Q: The target is a DUF2917 family protein from Aquitalea: MSTLILRQGEVMRLSGQLPLSLQVAQGRIWISYCGQDVILRRGDCWQPGQARGEILLLEAMNGPAALELQLTGQHAPLRLASCN

The starting antibody Fv, numbered sequentially along its heavy (HC) and light (LC) chains, is: VH: QVQLVQSGGEVKKPGASVKVSCKASGYDFLVYPISWVRQAPGQGLEWMGWIMPLLSNTNYEQKFQGRVTMTTDTSTGTAYMELRSLTSDDTAVYYCARARDGEVVLDGHNAMGVWGQGTTVTVSS VL: DIQLTQSPDSLAVSLGERATINCKSSQSLLIWYNGKDGLAWYQQKPGQPPKLLIYWASTRESGVPDRFSGSGSGTDFTLTISSLQAEDVAVYYCQQYDSSPPTFGGGTKVDIK

Predicted complex (target, then binder):
Amino acid sequence: MSTLILRQGEVMRLSGQLPLSLQVAQGRIWISYCGQDVILRRGDCWQPGQARGEILLLEAMNGPAALELQLTGQHAPLRLASCN
Amino acid sequence: QVQLVQSGGEVKKPGASVKVSCKASGYDFLVYPISWVRQAPGQGLEWMGWIMPLLSNTNYEQKFQGRVTMTTDTSTGTAYMELRSLTSDDTAVYYCARARDGEVVLDGHNAMGVWGQGTTVTVSS
Amino acid sequence: DIQLTQSPDSLAVSLGERATINCKSSQSLLIWYNGKDGLAWYQQKPGQPPKLLIYWASTRESGVPDRFSGSGSGTDFTLTISSLQAEDVAVYYCQQYDSSPPTFGGGTKVDIK
């Protein structure tokens, strides 16, 4: 389990070996994945499902956010980059 | 500009405690962990632990577990490090340091891009 | 804990000449989420805090002169000062941030010959 911090309004791009799941530890997160958008609040969990080569976008809404990521830790690494 | 300004030097007796402050400015205090690093006279750098203000969680180096407490006051943007049961081996300059700008992943710590000026703590009888 | 061994302990170099400092890690520093080596280099002058020079093994921090460069991967890393200047007299530390606890090398003192 790894903790990722997003600053207020930060948009973060995740690629490569996406996490198995994420849970919002603090704050509020917008997620865009496979053409679908969802908003998660503290305590909410989300899983990407099966999609090859897809990009996960995250945005911290109305303040900073903390996400707990369940990672595979195998083969190709998770890649992350701030977009703004 | 991003700054970390630490409290002044202190002289302590063995067995006492010391609490060093680190006043942060110029950035969002909540979203960057603050590390504490010390340096004994003529020696290298020794990481003591970090605190993440947003979550109020800490990670202490094993050597200091049970003797150190790191806290923050988010209303003033100030980090604190308290070291208890001091011995002469604790004589050192104590630094606070913030992670460099960039993605923050707590278990993949970043390099320390911003440093306080240091606080000299002298423990003598 | 990951041990970092710096060599040499001290180094005297003529002005304008190249200074080379080595840092060897007890295990690979390849960081899990980006495929980069979690290694930094710091400069520390007497009475001052450390100053970050290099991160991700080879990326120069903003404002650091071009004469400073980092190289290497895995377990073997090098800081090079291509043309030593008087203001480069300092102690240099490597630091890993791949695994907790983050650890520092023992330092390399650089002086003018």

A: All structures and binding effects here are computed by a prediction model, not measured.

Q: What happens with HC Leu106 to Phe, in CDR-H3, and LC Trp32 to Ser, in CDR-L1?

A: This mutant is superior by the score and becomes the baseline. Leu106 only grazes the target's Thr3, whereas Phe packs against Ser2, Thr3, Leu4 and Leu80. Ser32 gives up tryptophan's packing on target Leu71 and Leu78. HC Glu103 and Val105 gain backbone hydrogen bonds to target Arg7 and Ile5, respectively. The loop probably seats better, though neither substitution can be credited alone.

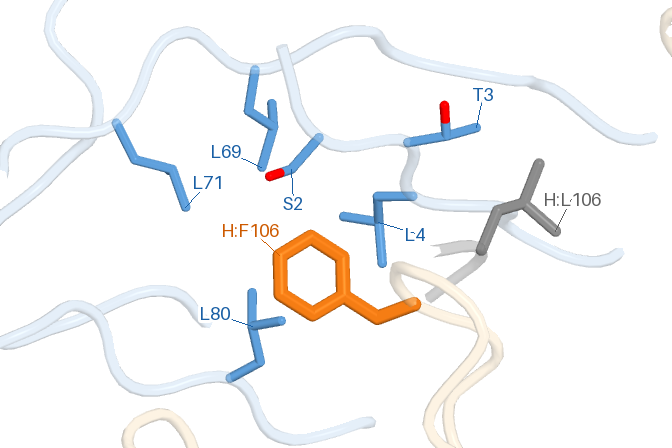
HC Leu106 to Phe near target Ser2, Thr3, Leu4 and Leu80, old binder overlaid on the new pose, with the old side chain gray, the new orange and target residues blue. These views use one predicted model apiece and draw its polar contacts as dashes; a bond that most other predictions lack is treated as absent in the text.

Q: And HC Met52 to Leu, in CDR-H2, with LC Asp98 to His, in CDR-L3?

A: By the score, it is inferior. Either residue at 52 touches target Ile5, and neither at 98 makes steady contact. The losses lie elsewhere, suggesting an indirect effect: HC Val104 leaves target Met12, and LC Tyr33 loses its backbone hydrogen bond with target Leu80.

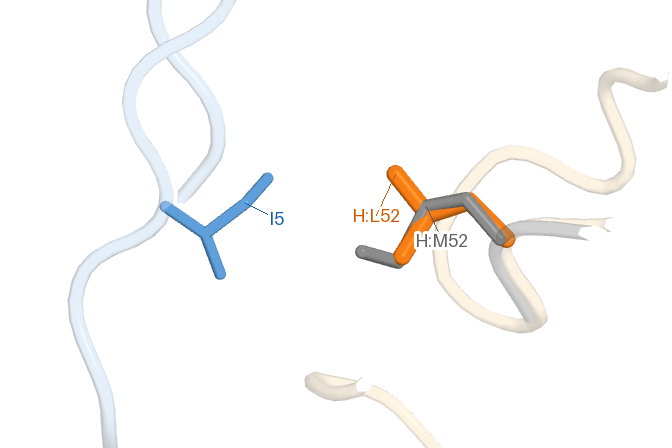
HC Met52 to Leu beside target Ile5.

Q: How about HC Leu54 to Ser, in CDR-H2, with HC Asp107 to Asn, in CDR-H3?

A: The result is far inferior, with no reliable pose. In the baseline, Leu54 nestles among target Ile5, Gln26, Pro64, Ala65 and Ala66, while Asp107 hydrogen-bonds to Ser2 and Thr3. Small, polar serine probably cannot fill leucine's largely nonpolar site.

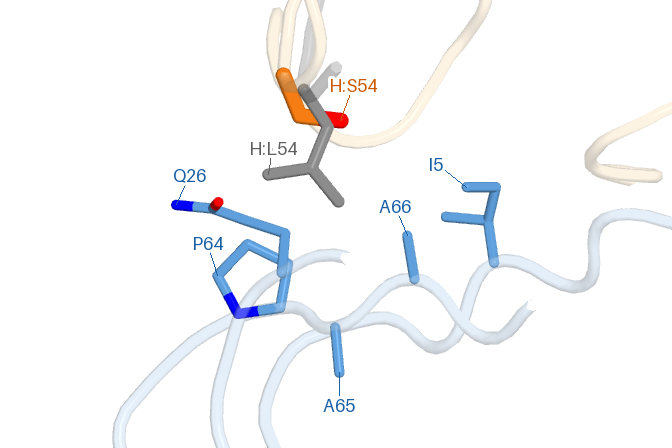
HC Leu54 to Ser, overlaid on the baseline pose, near target Ile5, Gln26 and Pro64.

Q: What about LC Leu30 to Val and LC Ile31 to Val, both in CDR-L1?

A: The pair scores as superior and is carried forward. Neither position touches the target steadily before or after, so contacts do not explain the gain.

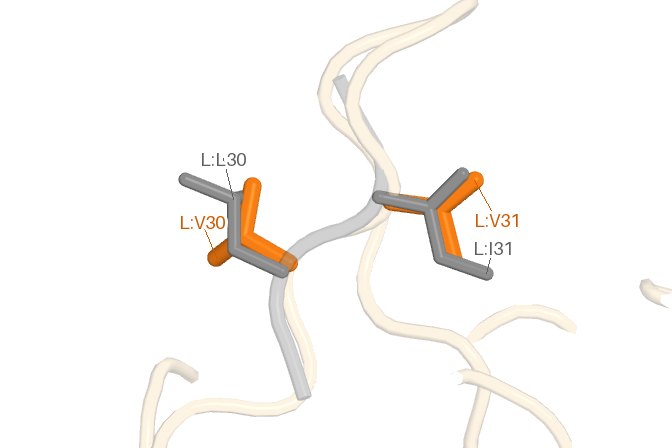
LC Leu30 to Val and Ile31 to Val, with no target residue close enough to draw.

Q: How does HC Leu54 to Gln fare with HC Glu103 to Trp, in CDR-H3?

A: It is far inferior by the score and cannot be placed with confidence. Glutamine brings a polar amide to leucine's site by target Ile5 and Pro64. Bulky tryptophan might also disturb the backbone bond from position 103 to target Arg7.

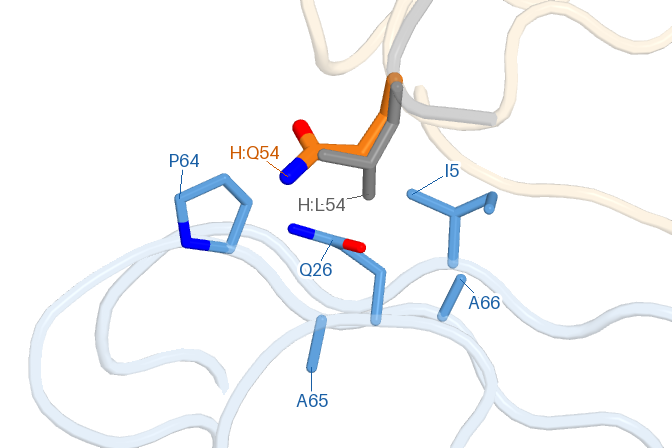
HC Leu54 to Gln, overlaid on the baseline pose, near target Ile5, Gln26 and Pro64.

Q: And HC Leu55 to Phe, in CDR-H2, with LC Tyr33 to Val, in CDR-L1?

A: The score rates this far inferior, and the pose is uncertain. Leu55 rests on target Ala25 and Ala66, where a ring may not fit. Tyr33 packs on target Leu80 and pairs with its backbone, an arrangement the shorter valine may not support.

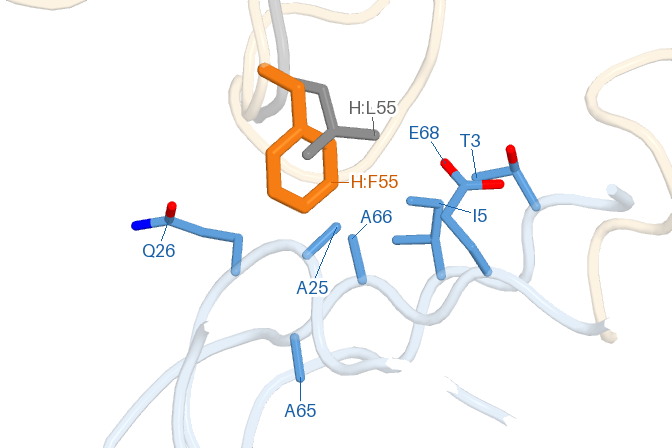
HC Leu55 to Phe, overlaid on the baseline pose, near target Ala25 and Ala66.

Q: What if HC Phe106 goes back to Leu and LC Ser32 back to Trp?

A: The reversal is inferior by the score. Trp32 packs on target Leu71, Leu78 and Leu80, but Leu106 keeps only Leu4, losing Ser2, Thr3, Leu69 and Leu80. Bulk seems more useful at HC 106 than at LC 32.

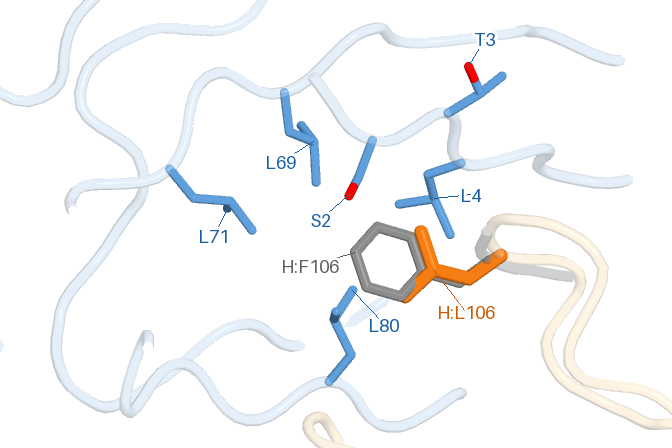
HC Phe106 to Leu near target Ser2, Thr3, Leu4, Leu69 and Leu80.

Q: How about HC Val104 to Arg and HC Asp107 to Tyr, both in CDR-H3?

A: This mutant is far inferior. Arg104 keeps valine's contact with target Met12 and forms a salt bridge with Glu10, but sits near the like-charged Arg7. Tyr107 loses the hydrogen bonds to target Ser2 and Thr3. The pose shifts, and despite some new contacts, HC Val31, Leu54 and Glu103 lose hold of target Pro64, Ile5 and Arg7, respectively.

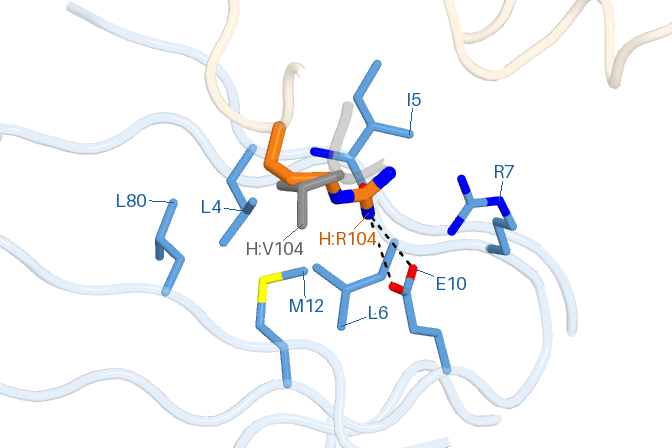
HC Val104 to Arg near target Arg7, Glu10 and Met12.

Q: And HC Leu54 to Pro with HC Asp107 to Tyr?

A: Scoring puts it far below the baseline, without a dependable pose. Proline constrains the backbone and lacks leucine's reach toward target Ile5 and Pro64, while tyrosine is probably too large for aspartate's place beside Ser2.

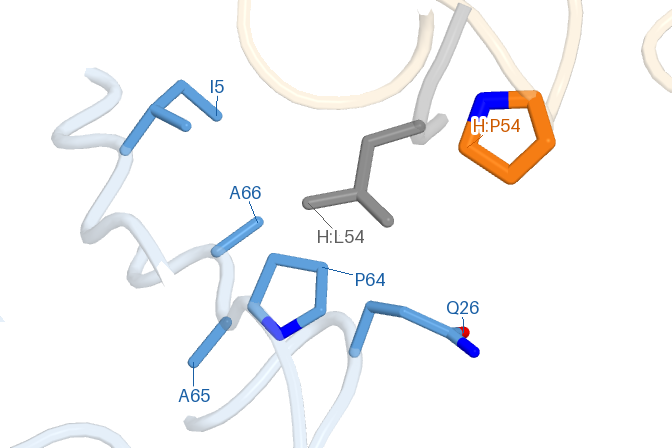
HC Leu54 to Pro, overlaid on the baseline pose, near target Ile5, Gln26 and Pro64.

Q: What comes of HC Val105 to Pro, in CDR-H3, with LC Ser32 to Gly?

A: A far inferior score results, and no trustworthy pose. Val105 packs on target Ile5 and pairs with its backbone, which proline, lacking an amide hydrogen, may prevent. Ser32 only brushes target Pro77, Leu78 and Arg79, though glycine could loosen its loop.

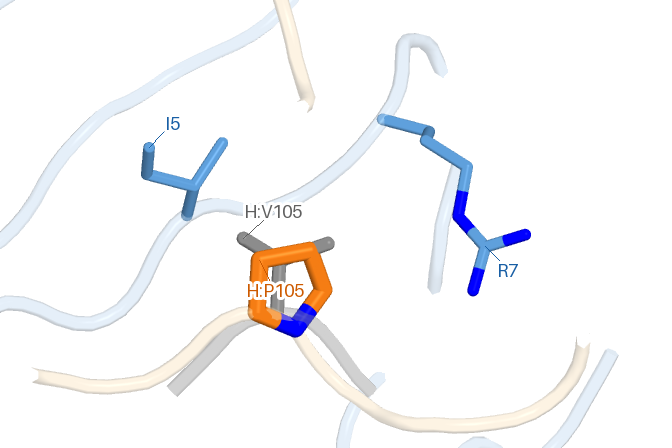
HC Val105 to Pro near target Ile5 and Arg7.

Q: How do HC Phe106 to Asn and HC Asp107 to Ser fare?

A: They are far inferior by the score, leaving the pose unresolved. Polar asparagine is a poor substitute for a ring against target Leu4, Leu69 and Leu80, and serine may be too short to reproduce aspartate's bonds to Ser2 and Thr3.

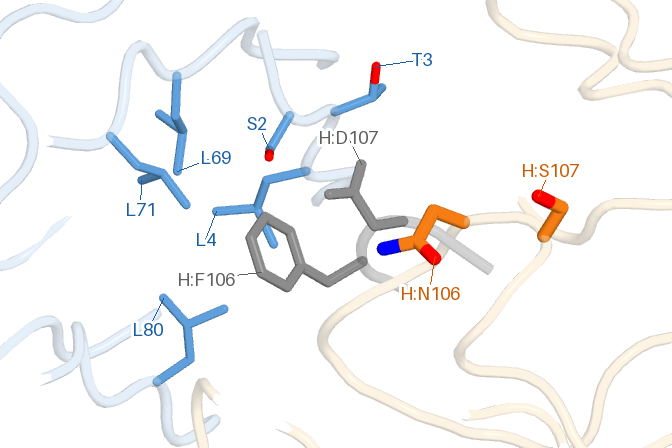
HC Phe106 to Asn and Asp107 to Ser, overlaid on the baseline pose, near target Ser2, Thr3, Leu4 and Leu80.

Q: What about HC Tyr32 to Asn, in CDR-H1, with LC Pro102 to Leu, in CDR-L3?

A: Superior by the score, this becomes the baseline. Tyrosine's hydrogen bond to target Arg7 gives way to a faint touch, HC Phe106 leaves target Leu69, and LC 102 makes no steady contact either way. The contacts leave the gain unexplained.

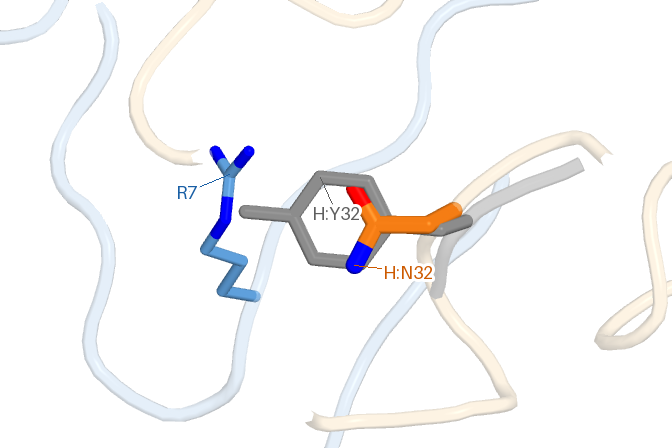
HC Tyr32 to Asn beside target Arg7.

Q: And HC Glu103 to Gln with HC Asp107 to Gly?

A: That is far inferior, with no convincing pose. Glu103 binds target Arg7 through its backbone, which glutamine could in principle retain. Glycine removes the side chain that bonds to target Ser2 and Thr3, making it the likelier cause.

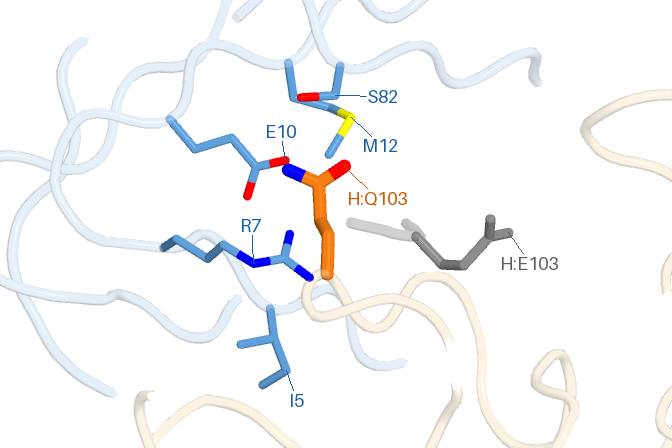
HC Glu103 to Gln, overlaid on the baseline pose, near target Arg7, Glu10 and Met12.

Q: How about HC Val105 to Asp with HC Asp107 to Gln?

A: The score is far inferior. The binder adopts a different pose: Asp105 trades target Ile5 for a salt bridge with Arg7, and Gln107 leaves Ser2 and Thr3 for Glu10. The charge pair apparently cannot replace the backbone pairing.

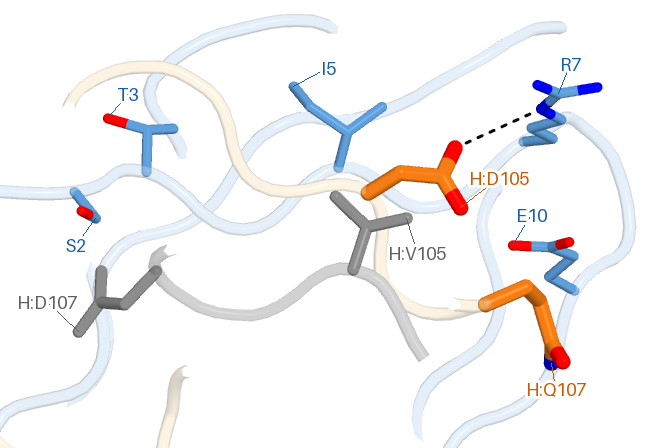
HC Val105 to Asp and Asp107 to Gln, with target Ser2, Thr3, Ile5, Arg7 and Glu10.

Q: What happens with HC Asn32 to Ser and HC Asp107 to Glu?

A: The mutant ranks as far inferior. Ser32 loses a faint contact with target Arg7. The longer Glu107 keeps the Ser2 bond and backbone pairing with Thr3, but drops the additional bond to Thr3's backbone. Length may matter, though these small changes hardly explain so large a fall.

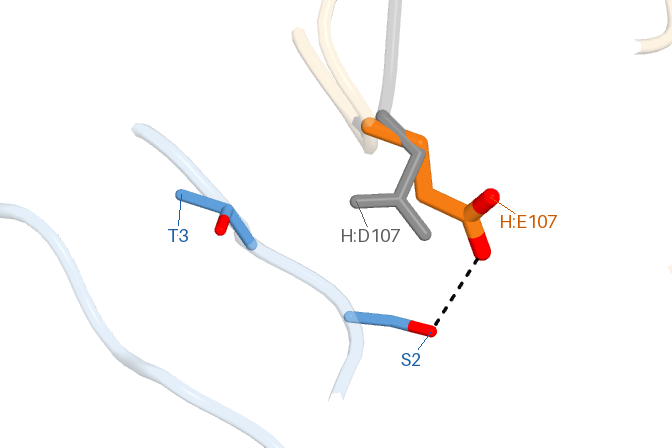
HC Asp107 to Glu beside target Ser2 and Thr3.

Q: And HC Val31 to Ala, in CDR-H1, with HC Asp107 to Asn?

A: It is about level by the score, so the baseline stays. Ala31 keeps target Arg7 but loses Ile5 and Pro64, while HC Leu30 picks up Pro64. Asn107 preserves all of aspartate's contacts, suggesting that shape matters more than charge here, and that Leu54 to Ser drove the earlier fall.

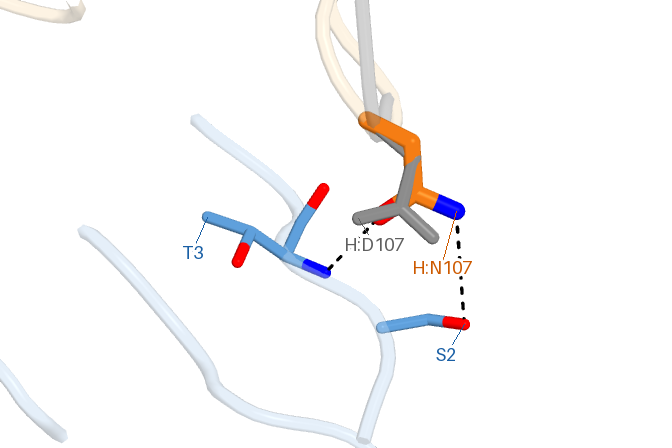
HC Asp107 to Asn beside target Ser2 and Thr3.

Q: What about HC Val105 to Ala with HC Phe106 to Leu?

A: By the score, these are far inferior. Ala105 loses both packing and backbone pairing with target Ile5, Leu106 loses Thr3, and HC Glu103 no longer bonds to Arg7. Smaller side chains seem to unseat the loop.

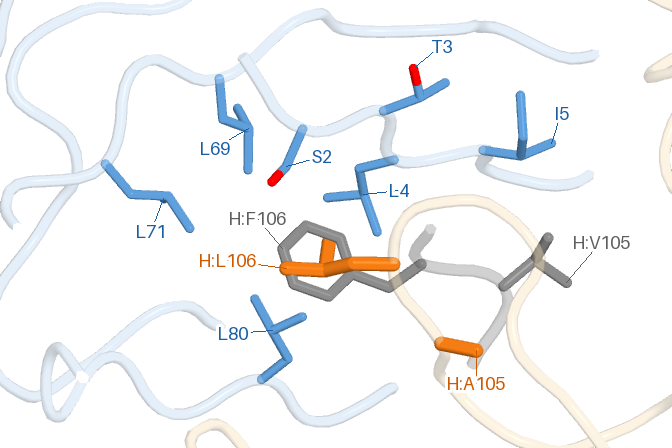
HC Val105 to Ala and Phe106 to Leu near target Thr3, Leu4, Ile5 and Leu80.

Q: And HC Val105 to Met with HC Phe106 to Tyr?

A: The outcome is far inferior. Met105 abandons target Ile5 for Leu4, Leu69 and Leu80, roughly where Phe106 sat. Tyr106 instead touches Ser2 and pairs with Thr3's backbone, as Asp107 did. The loop appears to slip by one residue.

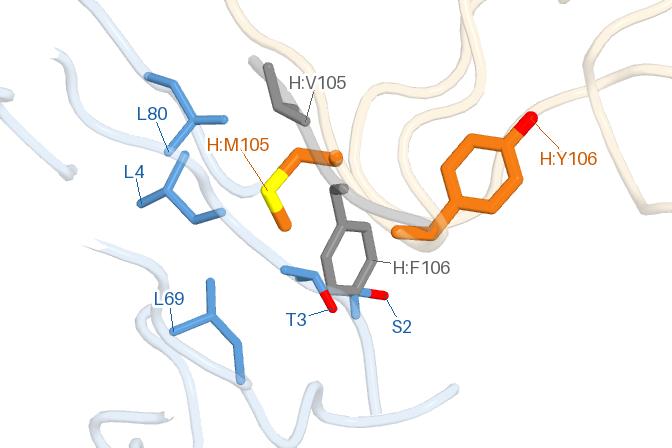
HC Val105 to Met and Phe106 to Tyr, old binder overlaid on the new pose, near target Ser2, Thr3, Leu4 and Leu80.

Q: Which design is best overall?

A: It combines HC Tyr32 to Asn and Leu106 to Phe with LC Leu30 to Val, Ile31 to Val, Trp32 to Ser and Pro102 to Leu. It is far superior to the start by the score, with a confidently predicted interface.

Its sequence is: VH: QVQLVQSGGEVKKPGASVKVSCKASGYDFLVNPISWVRQAPGQGLEWMGWIMPLLSNTNYEQKFQGRVTMTTDTSTGTAYMELRSLTSDDTAVYYCARARDGEVVFDGHNAMGVWGQGTTVTVSS VL: DIQLTQSPDSLAVSLGERATINCKSSQSLVVSYNGKDGLAWYQQKPGQPPKLLIYWASTRESGVPDRFSGSGSGTDFTLTISSLQAEDVAVYYCQQYDSSPLTFGGGTKVDIK

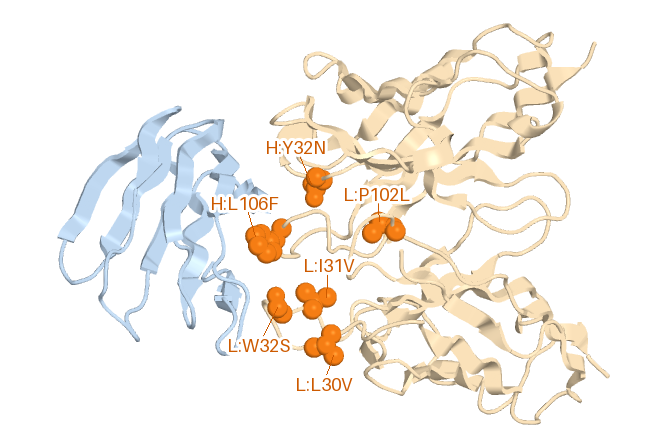
The final complex, target pale blue and binder pale orange, with side chains that differ from the start as orange spheres.

Q: What does this target want from a binder?

A: The predictions favor a CDR-H3 that pairs with the backbone of the target's N-terminal strand. That means β-branched HC Val105 against Ile5, aromatic HC Phe106 against Leu4 and Leu80, and a short Asp or Asn at HC 107 bonding to Ser2 and Thr3. Alongside, HC Glu103's backbone holds Arg7 and HC Val104 covers Met12.

They also favor aliphatic HC Leu54 and Leu55 over the patch around target Ala66, HC Met52 on Ile5, and LC Tyr33 on Leu80, with a small LC 32 accompanying Phe106.

Since substitutions come in pairs, individual preferences remain inferences. The predictions argue against polar residues or proline at HC 54, replacing HC Val105, lengthening or shortening HC 107, and trading backbone pairing for salt bridges.